Reshaping a nanobody on the helical face of a Fido domain-containing protein

The surface in this story was a broad, mostly helical face of a Fido domain-containing protein from the Terrabacteria group. It offered a binder three things: an oily patch, a row of tyrosines and asparagines, and a scatter of charged side chains, both acidic and basic. The binder was a nanobody, which laid all three of its variable loops (CDRs) across that face.

Target sequence: MNLQEKKDYVLENLHFVPEEEKNLFDFNFVCVLTRNSVGMESGKRASLEEVVSIIRGYHVRVDETLKRSVYNHYKAYNMMLKFLNENKDKKLTEEFLKDLHAELTNGILDSGGLYRNVNIQIKGSMHTPCDYVKVYDRMKKYFYDVNHTDKSPIENAAYAHLQLAKIHPFLDGNGRLARLMLDFFLIKDGFVPISIPAKRRLEYFDLLEEFKVNKNSVPFENFIDELLNKEYDRMIEMINRYKK
Starting nanobody: QVQLQESGGGLVQAGGSLRLSCAASGNIYIIDEMGWYRQAPGKERELVASIDNFSYTDYADSVKGRFTISRDNAKNTVYLQMNSLKPEDTAVYYCAAYQMQYGILQGGYFVRNLYWGQGTQVTVSS

Structure prediction before any mutation:
């Protein structure tokens, strides 16, 4: 099956899966997403068991900043789902993006929800983000472009991630926010969300660099397509256990 | 299916103290928030206090400084320590629990479940 056939199969057959299994699948997804995303840039991550325990409110012996980042990501993901459910046009707004950033960085960064006011360099990148005085205008264009696109759903979701990461509008948390924007636009267009595996972080960073330097989004689009196919295969496997 | 069992209500003199407990049981993956509501005769049920998984709390203005909510997540139990009780605190106190649904597989929408206990009477005499 191609990706569209997998998407259609899941939509038509998900009703065979018990409610409790769907809830568990969704909870496991947000835990995996949180684990992969929170430590992507640093390489220092909580285990999946530690992420589950933090989200459930159990005591864990991890760095306090890491623990807060895990909980913040969980809350930000839920804010994103709530926004997509409650807003009929599903348009990304500047206010909502800043609110997501404030939640992601709550209790960690004093400037949560505020665009940077200094120039910065991205570790390991040959690209220098724009001068901070240009961030507002670049973000204004960003919001227009992602909401008014002729791109396919995958192409636009990839762009939403890639261009946000390139502009780098905040002092910190841009990677986590960009990965949420990827899922925002996938969900907006009726796809499932995906998680970028932390074990593929170097490959992932090379794909971001290709866009930053050469404006070539195609390798990242293909990467997203691969991850979507894997996520739909996982859902199909689950459905087929109950579709006897 | 989450079931909530309250305990600790009773009769107390004004200025006294009570400690309410509420234990959650059943098919529990996650309870995102627990809290206490109260309802006096002829009045609507009102929030008294709530606490989330990360110990962020919210209190009604009428109880701030007198009541303290706490949570033992390993036991799925919430407590309400009620000090300096007043006759106007007389009500049935209900435990509540919120369970968030991450509705991606359920059509990509967000669904929230709210569970209630049976209630426990608190009576504060003059």
């Amino acid at each position: 099956m191609n990706l569209q056939e997998k998407k259609d199969y899941v939509l038509e057959n998900l009703h065979f899966v018990p409610e409790e299994e769907k809830n568990l699948f969704d909870f496991n997804f947000v835990c995996v997403l949180t684990r992969n995303s929170v430590g992507m840039e640093s390489g220092k991550r909580a285990s999946l068991e530690e992420v589950v325990s933090i989200i459930r409110g159990y005591h864990v012996r991890v760095d306090e900043t890491l623990k807060r980042s895990v909980y913040n990501h969980y809350k930000a993901y839920n804010m994103m789902l709530k926004f997509l459910n409650e807003n009929k046009d599903k348009k990304l707004t500047e206010e909502f993006l800043k609110d997501l950033h404030a939640e992601l960085t709550n209790g960690i960064l004093d400037s949560g929800g505020l665009y940077r006011n200094v120039n910065i360099q991205i570790k390991g990148s040959m690209h220098t983000p724009c001068d901070y005085v240009k961030v507002y205008d670049r973000m204004k264009k960003y919001f227009y472009d992602v909401n008014h696109t002729d791109k396919s759903p995958i192409e636009n979701a990839a762009y939403a991630h890639l261009q946000l990461a390139k502009i780098h509008p905040f002092l910190d948390g841009n990677g986590r926010l960009a990965r949420l924007m990827l899922d925002f636009f996938l969900i907006k267009d009726g796809f499932v969300p995906i998680s970028i595996p932390a074990k593929r972080r170097l490959e992932y960073f090379d794909l971001l660099e290709e866009f930053k330097v050469n404006k070539n989004s195609v390798p990242f689009e293909n990467f997203i397509d691969e991850l979507l196919n894997k996520e739909y295969d996982r859902m199909i496997e689950m459905i087929n256990r109950y579709k006897k | 299916q989450v079931q909530l069992q309250e305990s600790g209500g009773g009769l107390v003199q004004a200025g006294g103290s009570l400690r309410l407990s509420c234990a959650a049981s059943g098919n529990i993956y996650i309870i995102d928030e627990m809290g206490w509501y109260r309802q006096a005769p002829g009045k609507e049920r009102e929030l008294v206090a709530s606490i989330d998984n990360f110990s962020y709390t919210d209190y009604a203005d009428s109880v701030k400084g007198r009541f303290t909510i706490s949570r033992d997540n390993a036991k799925n139990t919430v407590y309400l320590q009620m000090n300096s009780l007043k006759p106007e605190d007389t009500a049935v106190y209900y435990c509540a629990a919120y369970q968030m649904q991450y509705g991606i597989l359920q059509g990509g929408y967000f669904v929230r479940n709210l569970y209630w206990g049976q209630g426990t009477q608190v009576t504060v005499s003059s």

Residues are numbered sequentially along each chain. At the start, the third loop covered the oily patch, with the binder's L105 against target L14, F25 and M235, and Y102 against N78 and L81. The first loop met E20, N23 and F27, while the second reached Y71 and R68. No binding was ever measured; the structures and the effects described here all came from a structure prediction model. Each variant was compared with the baseline, meaning the best design up to that point.

1. The first variant carried two mutations, Y to F at position 29 in the first loop and Y to K at position 98 in the third. It was predicted to bind better than the baseline and replaced it. Y29 had bonded to target E20, rested on E20 and N23, and made a backbone hydrogen bond to R56; F29 kept only a slight contact with Y58. Position 98 touched nothing steadily before or after. Elsewhere, the binder's Y56 gained contacts with Y71 and N72. The contacts at the mutated sites did not explain the gain, and the two changes were not separated.

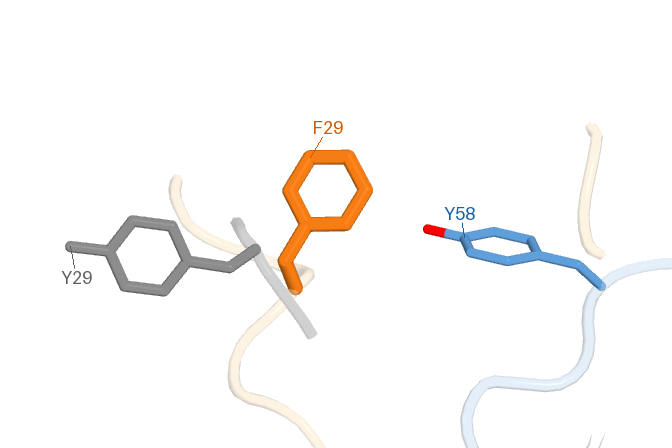
Y to F at position 29, with target residue Y58; the old side chain is gray, the new one orange and the target blue. Throughout, dashed lines are the polar contacts of just the one model drawn; only those that persist from model to model count as bonds in the text.

2. Next came F to W at position 29 together with N to Q at position 53, in the second loop. This variant ranked lower, so the baseline stood. F29 had touched Y58 only lightly, and N53 had rested on target R56. Neither new side chain settled into a reliable position in the model. Both replacements are larger than what they replaced, which may have made them harder to seat, but the pair could not be untangled.

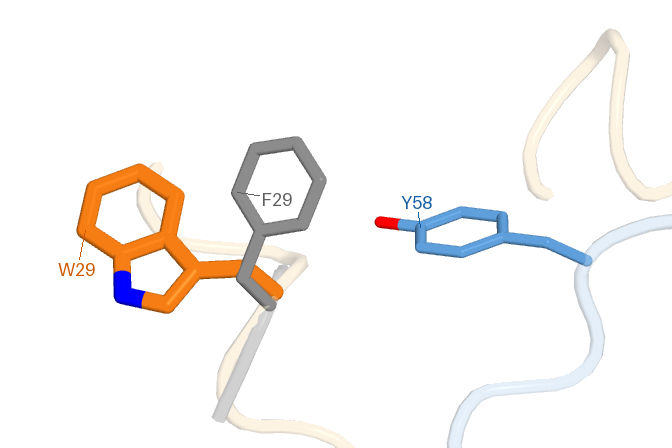
F to W at position 29, shown with target residue Y58.

3. A single mutation followed, I to F at position 30 in the first loop. The modelled interface improved greatly, and the variant became the new baseline. I30 had held no steady contact, whereas F30 lay against target E20, N23, L24 and F27. Neighboring F29 also gained packing on F27 and R56, though the third loop gave up a few contacts. The likely reason is that a large aromatic ring covered oily surface that isoleucine had left open.

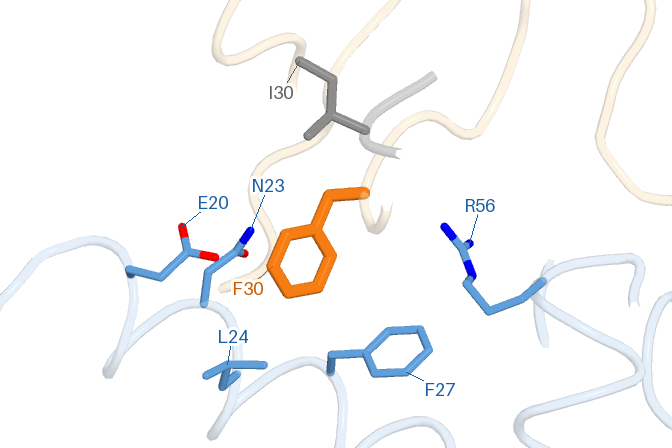
I to F at position 30, with target residues E20, N23, L24, F27 and R56.

4. The fourth variant paired D to T at position 52, in the second loop, with G to D at position 103, in the third. It was predicted to destabilize the complex severely and was set aside. D52 had hydrogen-bonded to and packed against target Y71, and formed a salt bridge with K75. G103 had only brushed D26. Neither replacement found a dependable position. Threonine has no charge to offer K75, which may have contributed, but the share owed to D103 is unknown.

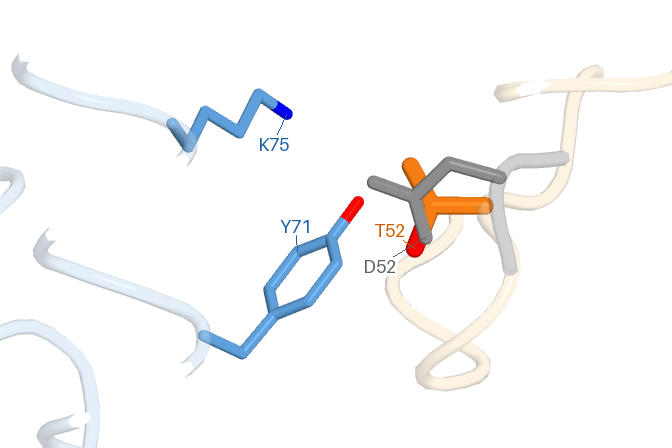
D to T at position 52, with target residues Y71 and K75.

5. Then two mutations reversed or added charge: Y to R at position 56 in the second loop, and R to E at position 112 in the third. Together they were predicted to bind better, and both were carried forward. Y56 had bonded to target R68 and N72 and rested on Y71 and K75. The new arginine kept Y71 and N72 and gained a salt bridge with E103, despite lying near the like-charged R68. At position 112, a salt bridge with E20 gave way to one with K82. The new charge pairings plausibly helped, though neither mutation was tested alone.

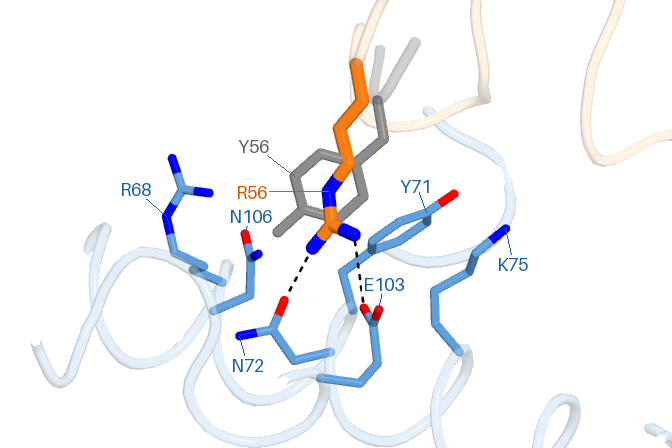
Y to R at position 56, with target residues R68, Y71, N72, K75, E103 and N106.

6. Y to F at position 102, in the third loop, was tried by itself. This variant ranked lower than the baseline, which was kept. Y102 had hydrogen-bonded to target Y74 and N78, packed on D26, F27, N78 and L81, and made a backbone hydrogen bond to N23. F102 preserved the backbone bond and most of the packing but lost the other hydrogen bonds and L81. The missing hydroxyl group is the simplest explanation in this setting.

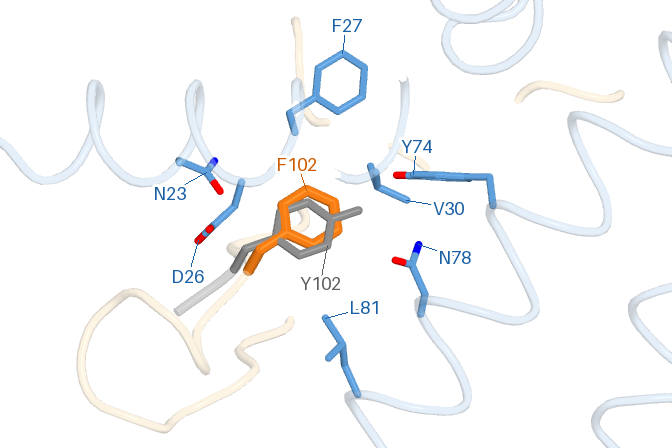
Y to F at position 102, with target residues N23, D26, F27, V30, Y74, N78 and L81.

7. Position 52 returned, now with D to E and nothing else. The complex was predicted to be much less stable, and the baseline was unchanged. E52 still hydrogen-bonded to target Y71 and even made a salt bridge with K75, but it lost its packing on Y71. Farther away, Y102 lost its backbone bond to N23. Negative charge was evidently not enough; the longer side chain may have fitted less well, though these contacts only partly account for so large a drop.

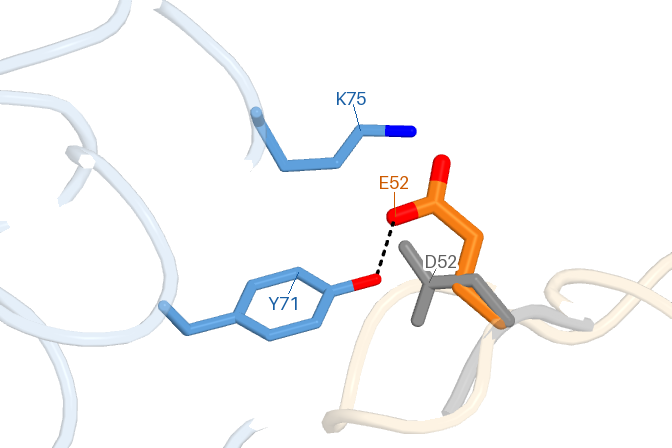
D to E at position 52, with target residues Y71 and K75.

8. Three mutations came together here: N to D at position 27 in the first loop, plus G to L at position 103 and E to S at position 112 in the third. The modelled interface deteriorated, and none was kept. D27 lost a slight contact with target E20, while L103 merely grazed E19 and D26. The clearest loss was at position 112, where serine, having no charge, could not replace the salt bridge with K82. That is a likely contributor, not a proven one.

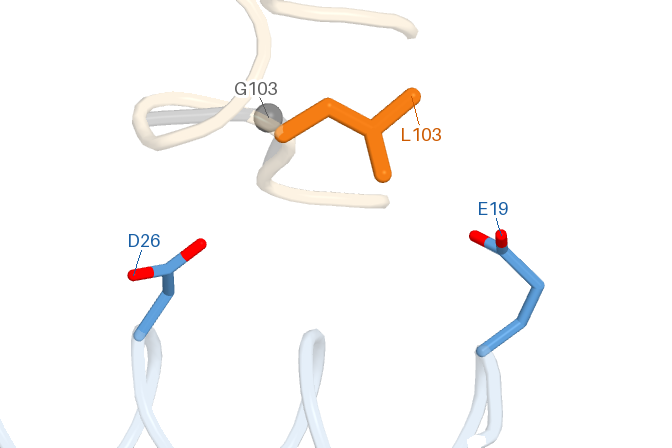
G to L at position 103, with target residues E19 and D26.

9. The ninth variant joined Q to K at position 101 with Y to F at position 102. It was predicted to bind worse, leaving the baseline in place. K101 gained a salt bridge with target E19, as its charge would suggest. F102, however, lost the hydrogen bonds to Y74 and N78 and also the backbone bond to N23, and E112 let go of K82. Since F102 alone had already ranked lower, the effect of K101 remains unclear.

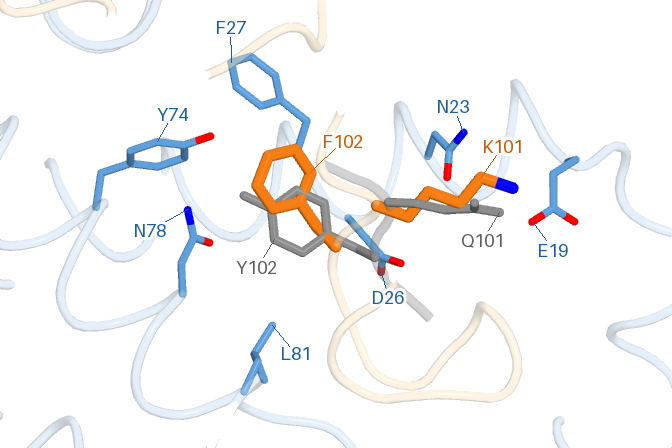
Q to K at position 101 and Y to F at position 102, with target residues E19, N23, D26, F27, Y74, N78 and L81.

10. R to H at position 56 was combined with Y to F at position 102. This variant ranked far lower, and the baseline held. H56 kept its packing on target Y71 but lost the hydrogen bond to N72 and the salt bridge with E103. F102 again lost its backbone bond to N23, along with packing on F27. The fall was larger than for F102 alone, which hints that histidine, shorter and less reliably charged than arginine, was costly at position 56.

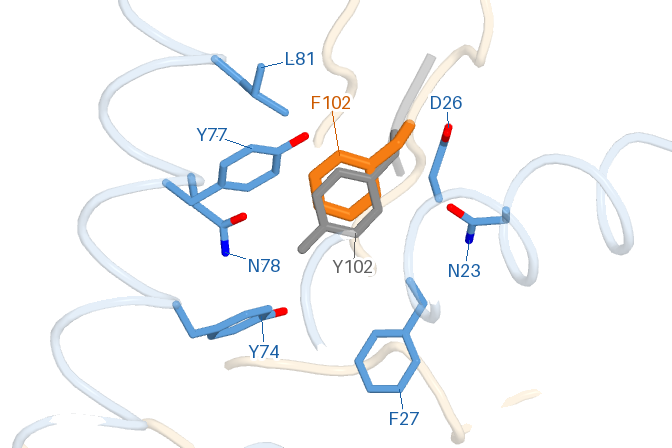
Y to F at position 102, with target residues N23, D26, F27, Y74, Y77, N78 and L81.

11. Two neighbors in the second loop changed at once, D to N at position 52 and N to Y at position 53. The complex was predicted to be strongly destabilized, and both mutations were dropped. D52 had bonded to and packed on target Y71; N53 had used its side chain to bond to the backbone of I55 while resting on R56. The model placed neither replacement with confidence. Tyrosine's bulk in asparagine's place may have been a problem, but the loss cannot be divided between them.

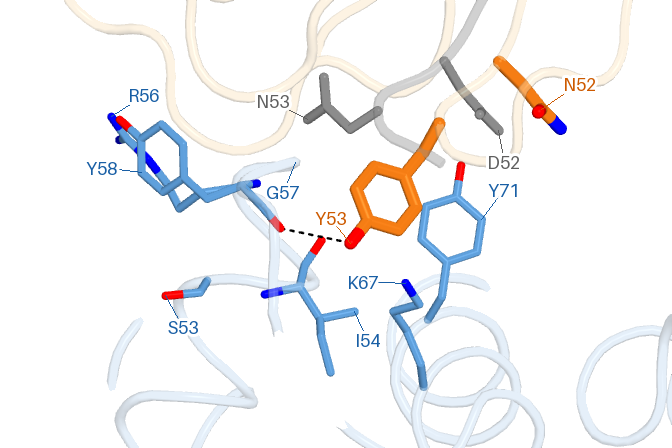
D to N at position 52 and N to Y at position 53, with target residues S53, I54, R56, G57, Y58, K67 and Y71.

12. F to T at position 29 was joined by E to D at position 112. Predicted binding was far worse, so the baseline remained. F29 had packed on target F27 and R56 and made a backbone hydrogen bond to R56; T29 held no steady contact. D112 only grazed K82, where E112 had formed a salt bridge. Threonine's small, non-aromatic side chain probably left part of the surface uncovered, though the shorter acid may also have contributed.

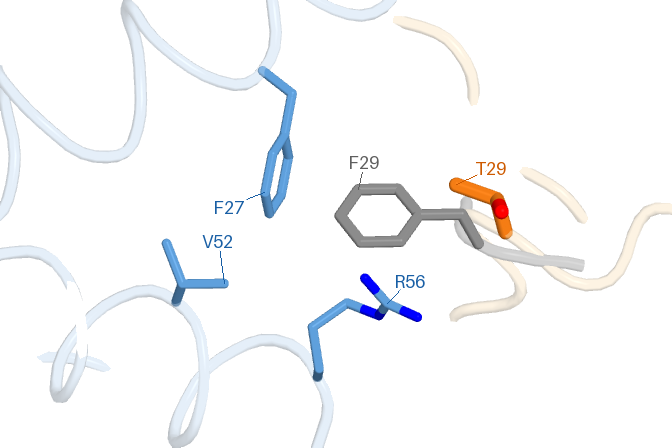
F to T at position 29, with target residues F27, V52 and R56.

13. Y to H at position 102 arrived with L to E at position 114, both in the third loop. The variant was predicted to bind worse and was not adopted. H102 kept a hydrogen bond to target N78 and packed on Y74 and L81, but lost D26, F27, the bond to Y74 and the backbone bond to N23. Position 114 had no steady contact either way. Histidine's smaller, more polar ring may have suited the oily F27 less well.

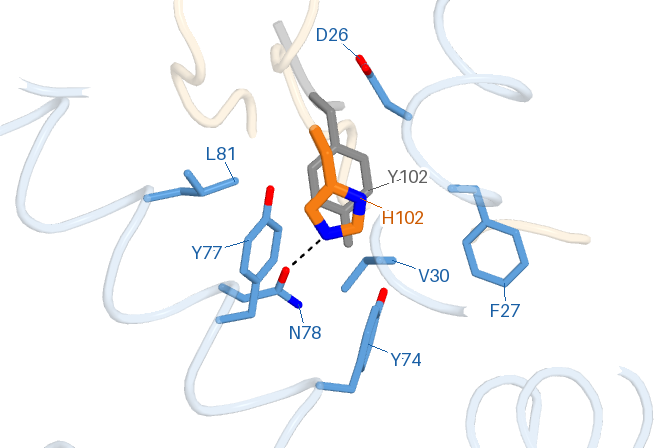
Y to H at position 102, with target residues D26, F27, V30, Y74, Y77, N78 and L81.

14. This variant changed three third-loop residues: Y to F at position 102, G to L at position 103 and F to L at position 110. It ranked higher and became the baseline. F102 kept its backbone bond to target N23 and packed on D26, F27, Y74, N78 and L81. L103 just touched D26, and L110 kept N78 and L81 but gave up K82 and a backbone bond to N85. Nearby, I104 gained I187 and Y109 gained L81. Better oily packing across the loop may have repaid the lost hydroxyl; F102 alone had ranked lower, so the combination mattered.

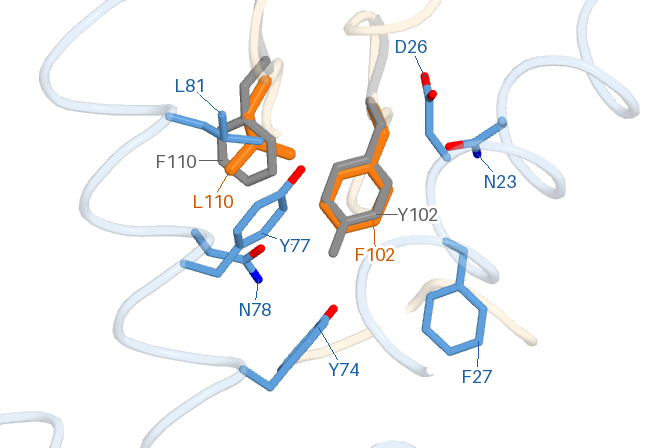
Y to F at position 102 and F to L at position 110, with target residues N23, D26, F27, Y74, Y77, N78 and L81.

15. Three mutations were made together: N to D at position 53, F to D at position 54 and Y to I at position 109. The modelled interface deteriorated badly, and the baseline was retained. F54 had packed on target K67, R68 and Y71, and Y109 on L81, L84, N85, K90 and I187. None of the three replacements settled reliably. Two broad aromatic rings were lost at once, a plausible cause, although D53 could have added to the damage.

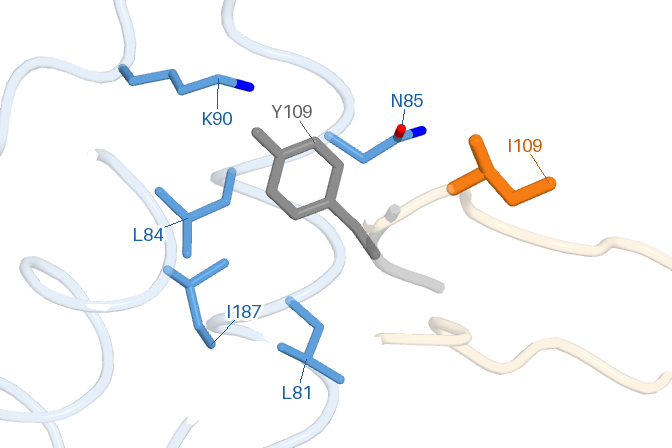
Y to I at position 109, with target residues L81, L84, N85, K90 and I187.

The best design overall was therefore the fourteenth variant, predicted to bind far better than the starting nanobody.

Final nanobody: QVQLQESGGGLVQAGGSLRLSCAASGNIFFIDEMGWYRQAPGKERELVASIDNFSRTDYADSVKGRFTISRDNAKNTVYLQMNSLKPEDTAVYYCAAKQMQFLILQGGYLVENLYWGQGTQVTVSS

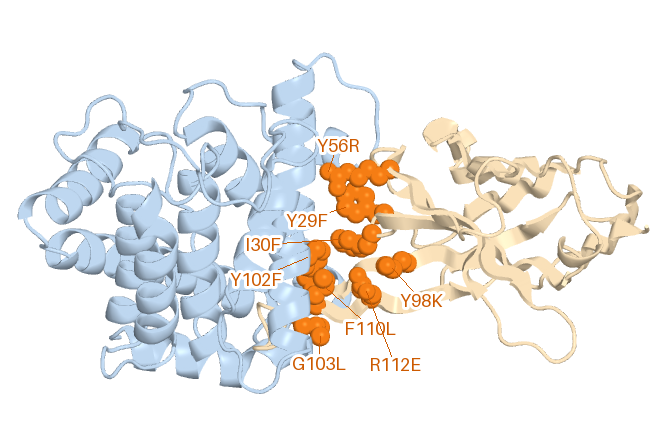
The whole final complex, with the target in pale blue, the binder in pale orange, and the side chains that differ from the start as orange spheres.

What did this target want from a binder? In the first loop, the predictions favored aromatic rings. F30 is the clearest lesson, because it was tested alone and covered N23, L24 and F27. F29 also served well, while W and T there appeared only in losing pairs.

In the second loop, they favored aspartate at position 52, facing Y71. Glutamate alone was far worse, and the neutral T and N fell in mixed variants, so both charge and length seem to matter. N53 is best left alone: Q, Y and D all accompanied losses. Arginine at position 56 suited E103 and N72, though it arrived with E112. F54 looks worth keeping, on the evidence of one mixed variant.

In the third loop, the predictions favored oily residues at positions 104, 105 and 110 and an aromatic at 109, set against L14, F25, L81 and I187; positions 104 and 105 were never varied. Position 102 wanted a ring that could cover F27 and L81, but the choice between Y and F depended on its neighbors, and H did poorly in its one pairing. Glutamate at position 112 matched K82, while S and D there came with losses.

The things to avoid, then, are small or polar replacements for the buried rings, changes to D52, and giving up the charge partners of E103 and K82. Positions 98 and 114 made no steady contact, so the contacts offer no guidance there.